An arginine stood out from a short helix of the target, a positive charge on the rim of an otherwise largely nonpolar patch. The target was the DNA repair protein RadC from Thermanaerosceptrum fracticalcis, possibly a single domain of it, and its partner was a 65-residue minibinder.

Target sequence: MSQLSQLPKIVKYKIQLVRESEFPYTLSEVQYKNLSPRDAYELIEKTLRLSLEPKENFGILTLDIKVRAIGLHIISIGSIGSSVVSPRDVFAAAILNNAAAIILFHNHPSGDPTPSSEDIKVTRSLCDAGKIMGIQVLDHIIIGENRYESLKQSGYF

Starting binder: NPNAYNPDIVDEDGVVPNSYLGIFRRRMRFLQSPEGRAKQAREHAEFFRKFRESGLKDPDDFFMQ

Folding the sequences together gives this model.
Amino acid sequence: MSQLSQLPKIVKYKIQLVRESEFPYTLSEVQYKNLSPRDAYELIEKTLRLSLEPKENFGILTLDIKVRAIGLHIISIGSIGSSVVSPRDVFAAAILNNAAAIILFHNHPSGDPTPSSEDIKVTRSLCDAGKIMGIQVLDHIIIGENRYESLKQSGYF
Amino acid sequence: NPNAYNPDIVDEDGVVPNSYLGIFRRRMRFLQSPEGRAKQAREHAEFFRKFRESGLKDPDDFFMQ
Repeated sequence: MSQLSQLPKIVKYKIQLVRESEFPYTLSEVQYKNLSPRDAYELIEKTLRLSLEPKENFGILTLDIKVRAIGLHIISIGSIGSSVVSPRDVFAAAILNNAAAIILFHNHPSGDPTPSSEDIKVTRSLCDAGKIMGIQVLDHIIIGENRYESLKQSGYF
Repeated sequence: NPNAYNPDIVDEDGVVPNSYLGIFRRRMRFLQSPEGRAKQAREHAEFFRKFRESGLKDPDDFFMQ
């Protein structure tokens, strides 16, 4: 071994958001200004086709300060239990987009969008984390077969 | 249902109250009020106290427990 030890190093990092894909966006001006749970469901499903996925995919729709859609992020694939969905991963994606708010989403491969108790618990936990991070969780859209459930509209949180 | 989206109801700015813009603006207005600022400060202080008392090292574990 050389008598010269390794000198300590400091690494200069760069943080970048990479656009993976782009998709047509054809909401009307009224829908864009007044984005509804139905509009969010249609945007997510037309873009990602989660109703066709054999596993649960959990993601976020990021929104700017005027609550206009910025982008879609798939955060995890597999069951959305508390050990699988990480607030760190959710809010890292949101921060990189300069999001003011987010809408959570995931699919139920069964086709039934009825929320489980775990779905509700994860939603509330992410809302609590969002209050600390300063990024509001506006809804959680659960996607089934030609149907959806809005947890906010249905009063779960 | 008070959470129902109704496109026939709009405010003077053309915003549907239960659209995501309507929900977001109401929250932001509340947080800018003295009551909202006080509540947020209490919630932040309570988070710090509970997290420290939990012994957990990772906020993710705290929120997801």

All structures and binding effects described here were predicted by computer, not measured in a laboratory.

The arginine, R88, formed salt bridges with binder D58 and D60. Nearby, the binder's second and third helices leaned on the target helix bearing S125 and I132. Its first helix lay across target V67, I103 and L138, and its opening loop followed target K33 to P37. Each round altered the best design so far, called the working design.

The first round combined Y5R, V15T and F47D. In the binder's opening loop, Y5 had rested on target S36 and P37 and hydrogen-bonded to the N34 backbone, while V15 grazed K33 and N34. F47, in the second helix, had lain against target I132. Swapped into the working design, these mutations severely impaired predicted binding. No reliable pose emerged. Trading aromatic rings for charges at nonpolar contacts was probably costly, though no single mutation could be blamed.

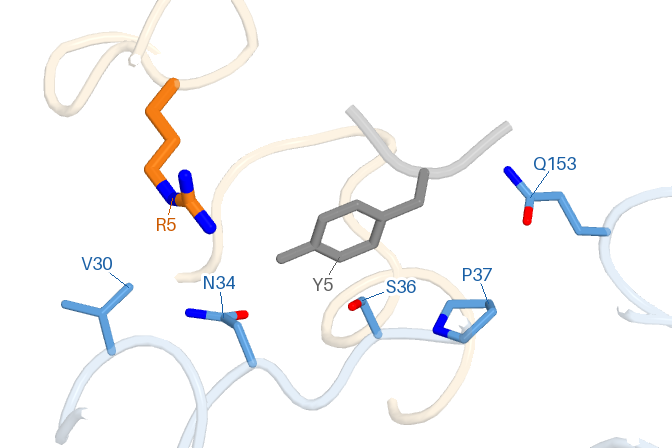
Y5R, with the variant laid onto the earlier pose near target N34, S36 and P37; old side chains are gray, new ones orange and target residues blue. Throughout, dashed lines are the polar contacts of just the one model drawn; the text follows the consensus of the predictions, so the two can differ.

Round two tried F63I in the binder's third helix, where the ring had covered target D128, A129 and I132 and the backbone had hydrogen-bonded to S125. For predicted binding, F63I was detrimental. Isoleucine kept the hydrogen bond but settled against P87 and S125, and binder M64 lost touch with S125. The shorter side chain apparently could not reach as far along the target helix.

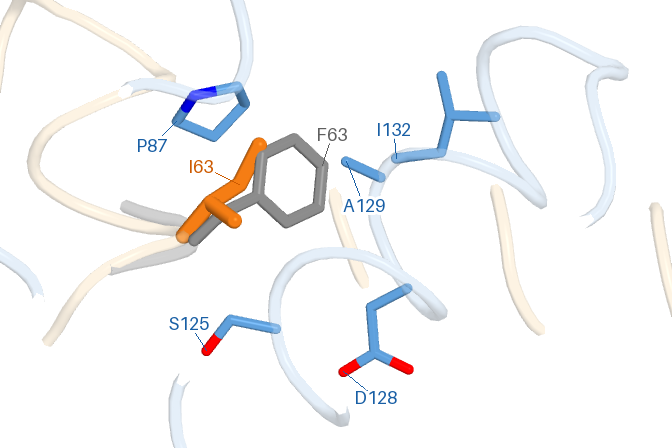
F63I beside target P87, S125, D128, A129 and I132.

Round three joined G14I, R27K and F63Y. The backbone of binder G14 had hydrogen-bonded to target N34, R27 in the first helix had rested on Q136, and F63 had covered A129 and I132. With these in place, the binder was predicted to underperform the working design by a wide margin. Its placement became uncertain. A branched residue may have strained the glycine's loop, or the added hydroxyl may have suited a nonpolar patch poorly.

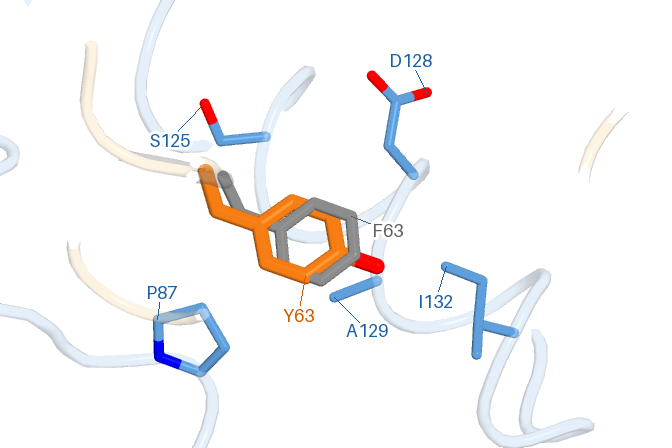
F63Y near target S125, A129 and I132.

Round four brought F47T, F63Y and Q65Y. Both phenylalanines had touched target I132, and the backbone of the terminal Q65 had hydrogen-bonded to target K121. Owing to these mutations, the modelled complex weakened greatly. None of the new residues held a lasting contact, and binder D58 lost its salt bridge to R88. Altering both rings on I132 together plausibly unseated this end of the binder.

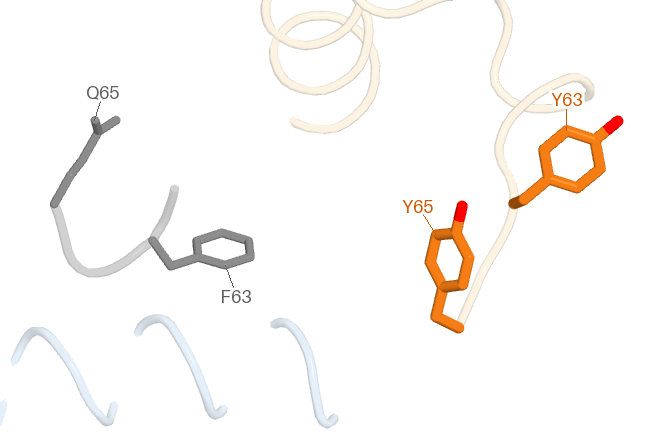
F63Y and Q65Y, with the old binder laid onto the new pose and no target residue near enough to draw.

Round five tested F63T alone, again replacing the ring on target D128, A129 and I132. The computed verdict on binding was unfavorable. Threonine found no stable partner, while binder D58 parted from R88 and D60 from S86 and P87. A small, polar side chain probably offered too little surface to hold the third helix down.

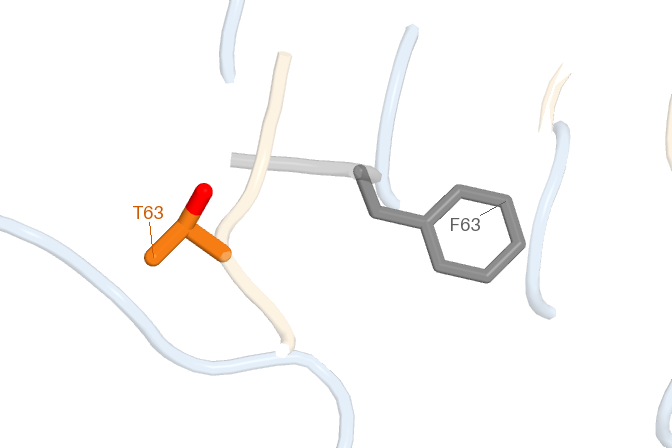
F63T, with the old binder laid onto the new pose and no target residue within drawing range.

Round six placed F63R at the same site beside target D128 and I132. In the working design, this mutation impaired predicted binding. Arginine did not pair with D128 or settle anywhere else, and the same contacts of binder D58 and D60 disappeared. Length alone evidently could not substitute for nonpolar bulk.

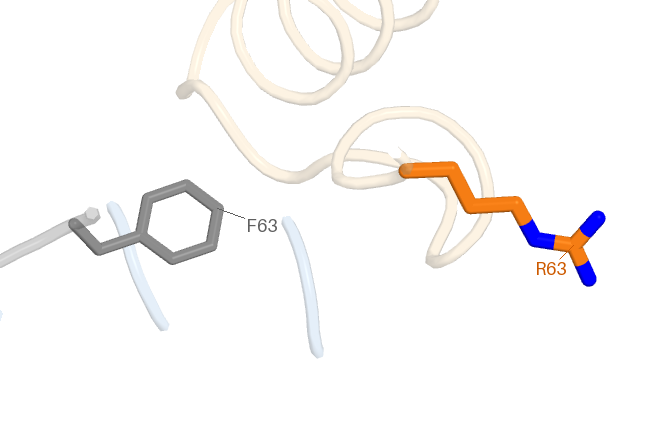
F63R, with the old binder laid onto the new pose and no target residue close enough to show.

Round seven made I23L in the binder's first helix, where isoleucine had leaned on target K152. For binding, the mutation was predicted to be detrimental. Leucine still met K152, while binder L21 gained contact with K33 and M64 lost V122. These shifts offered no clear explanation.

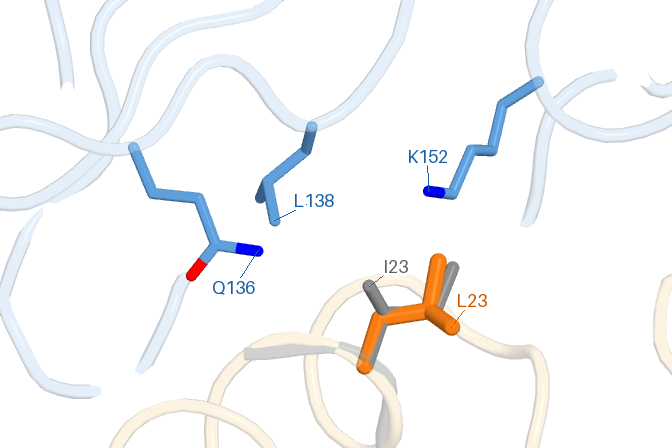
I23L near target Q136, L138 and K152.

Round eight tried M64T. This methionine in the third helix had nestled among target S82, V85, P87, V122 and S125. With threonine there, the binder underperformed the working design in the prediction. The new residue made no persistent contact, and its neighbors F63 and Q65 let go of target I132 and K121. A long, flexible, nonpolar side chain probably filled this hollow as threonine could not.

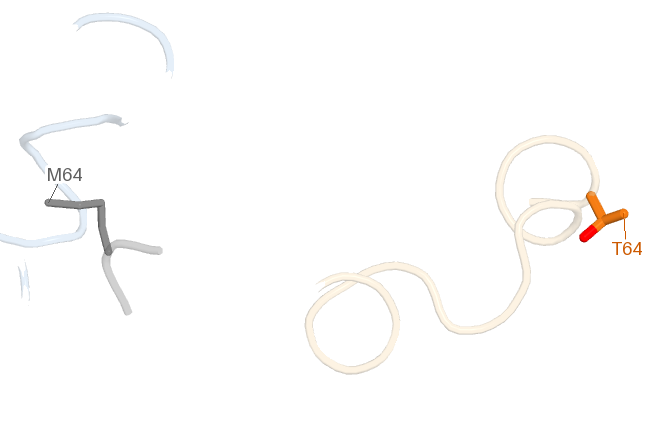
M64T, with the old binder laid onto the new pose and no target residue near enough to appear.

Round nine introduced L21Y in the first helix, where leucine had touched target V67. Owing to L21Y, the modelled complex strengthened. Tyrosine kept V67 and reached K33, and binder Y20 gained contact with A40, although M64 lost some of its own. The larger ring likely suited this edge by spanning the valine and the lysine's hydrocarbon stem. L21Y entered the working design.

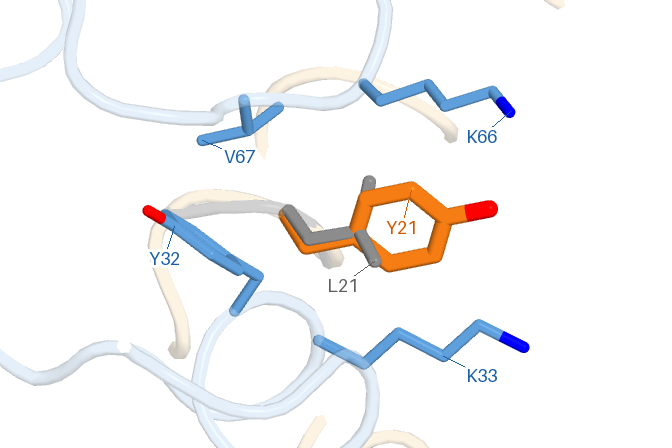
L21Y among target Y32, K33, K66 and V67.

Round ten returned to F63I on this new background, where the ring still lay on target D128, A129 and I132. The predicted verdict was unfavorable. Isoleucine touched P87, S125 and A129 but missed I132, and binder D60 lost its hydrogen bond to the R88 backbone. Shorter reach again seemed the likely cost.

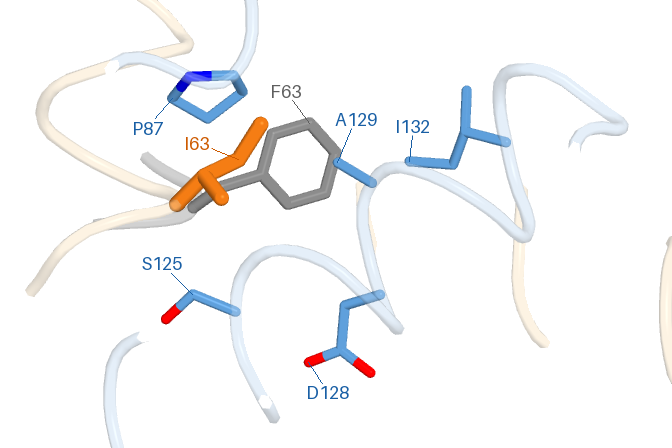
F63I with target P87, S125, A129 and I132.

Round eleven combined S33T, E43L and F63I. Binder S33 had made no lasting contact, E43 in the second helix had only brushed target I132, and F63 had rested on it. Swapped into the working design, the trio boosted predicted binding. L43 lay against target K131 and I132, binder Q40 hydrogen-bonded to the K131 backbone, and I63 sat as in round ten. T33 stayed clear of the target. Because F63I alone had been harmful, the gain depended on its companions, perhaps through leucine covering the surface that the ring had vacated. All three were kept.

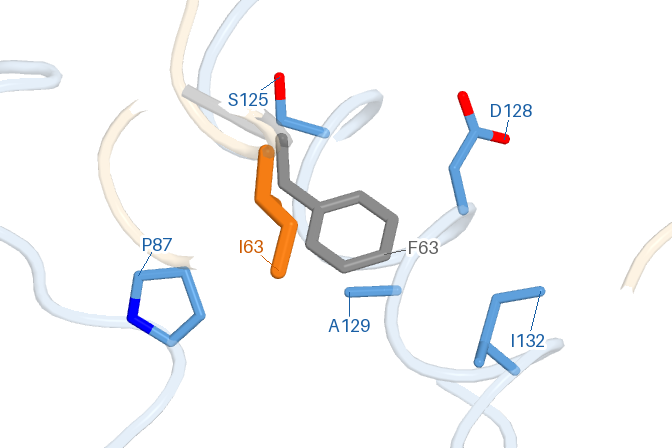
F63I against target P87, S125 and A129, with I132 nearby.

Round twelve tried K39Q, L56E and P59I. Binder K39 and L56 had held no regular contact with the target, and P59, at the start of the third helix, had skimmed R88. For predicted binding, the set was roughly neutral. I59 also merely skimmed R88, and the other two remained unengaged, consistent with peripheral positions. The working design stayed unchanged.

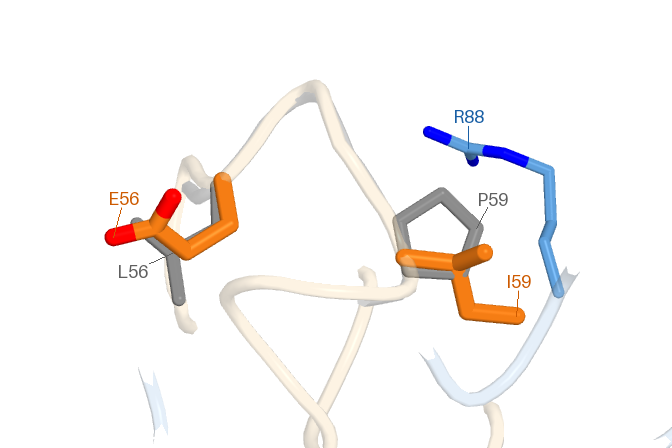
P59I and L56E in the vicinity of target R88.

Round thirteen paired P59I with M28Q and K57T. Binder M28, in the first helix, and K57, in a loop, had lacked stable target partners, while P59 lay at the fringe of R88. With these mutations in place, the binder was predicted to outperform the working design. Q28 lightly touched target Q136, binder R27 gained K131 and N3 regained Q153, while other contacts of the opening loop faded. Removing a lysine near R88 might have eased repulsion, but the contacts did not settle the cause. All three were carried forward.

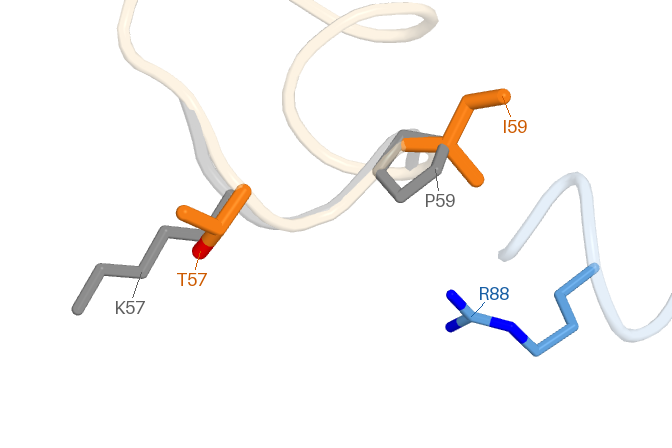
P59I and K57T near target R88.

Round fourteen made F47L, replacing the second-helix ring on target I132. Owing to this one mutation, the modelled complex weakened sharply. Leucine still touched I132, but binder F48 no longer did. The broad ring probably supported neighboring packing as well as its own, an idea consistent with the poor predictions for the variants containing F47D and F47T.

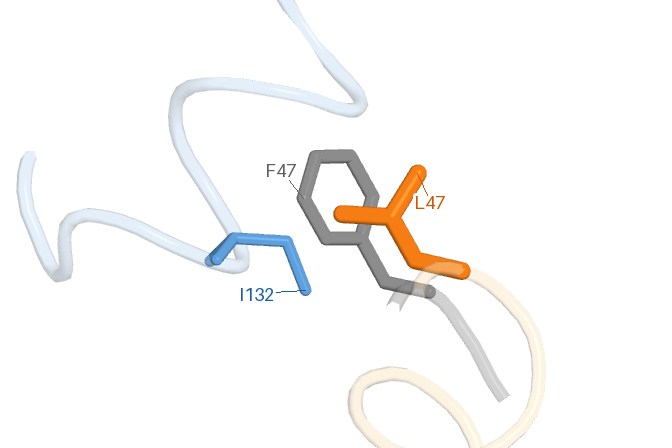
F47L beside target I132.

Round fifteen combined G14S, V15K and R27K. Binder G14 had hydrogen-bonded to target N34 through its backbone, V15 had grazed K33 and N34, and R27 had spanned K131 and Q136. The computed binding verdict was unfavorable. S14 hydrogen-bonded to K33 and N34, and K15 to N34, but binder N1 and N3 left Q153 and Y5 lost its bond to N34. K27 retained only Q136. The new bonds may have come at the expense of the loop's wider fit, though the three effects were not separated.

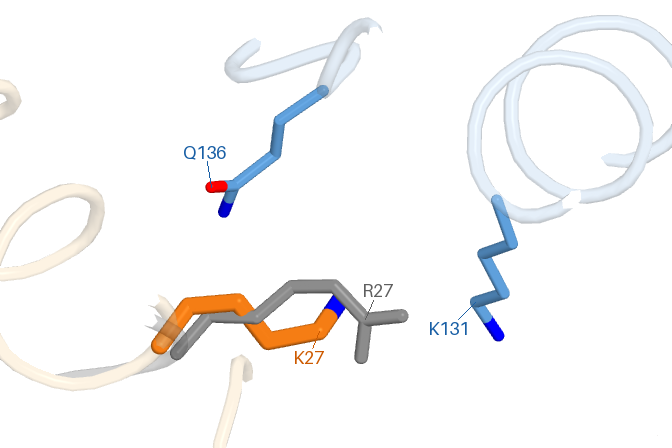
R27K near target K131 and Q136.

Round sixteen altered the first helix with Y20F, Y21L and F24H. Binder Y20 had lain among target L35, S36, P37, I103 and L138 and hydrogen-bonded to D139. Y21 had touched V67, and F24 had covered I65, V67, A100, A101 and Q136. Swapped into the working design, the three impaired predicted binding. F20 kept the packing but lost the bond to D139, and L21 still met V67. H24 hydrogen-bonded to Q136 but gave up I65, A100 and A101. The missing hydroxyl, the reduced nonpolar cover and the reversal of L21Y could each have contributed.

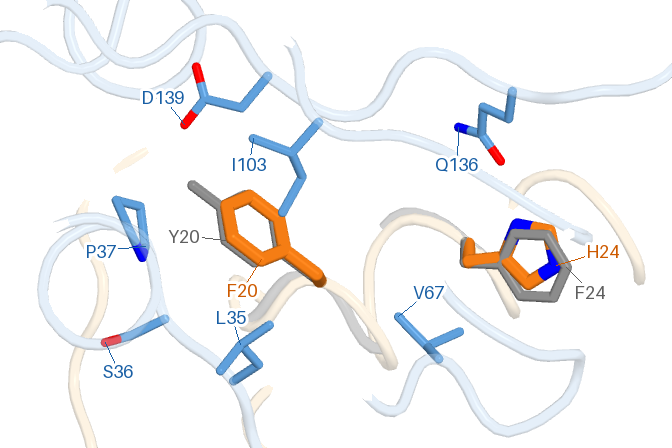
Y20F and F24H near target L35, P37, V67, I103, Q136 and D139.

The best design overall was that of round thirteen, carrying L21Y, M28Q, S33T, E43L, K57T, P59I and F63I. It had a confidently modelled interface and was predicted to bind far better than the start.

Final binder: NPNAYNPDIVDEDGVVPNSYYGIFRRRQRFLQTPEGRAKQARLHAEFFRKFRESGLTDIDDFIMQ

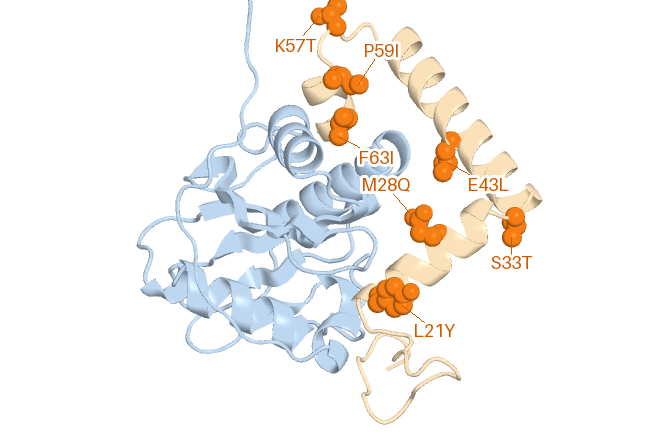
The final complex, with the target pale blue, the binder pale orange and side chains that differ from the start as orange spheres.

The predictions favored aromatic residues along the binder's first helix: Y20 between target P37 and L138 with its hydroxyl on D139, Y21 beside V67, and F24 over I65 and A100. They preferred isoleucine to leucine at binder position 23. At the other end, they favored F47 on target I132, a long nonpolar M64 reaching P87 and V122, and a nonpolar residue at position 63, where isoleucine helped only alongside E43L and S33T. Binder D58 and D60, opposite R88, persisted throughout the working designs but were never mutated, while Y5, G14 and R27 were changed only in groups that fared worse. Above all, the predictions argued against shrinking F47 or M64, placing polar or charged residues at position 63, and trading broad packing for new hydrogen bonds.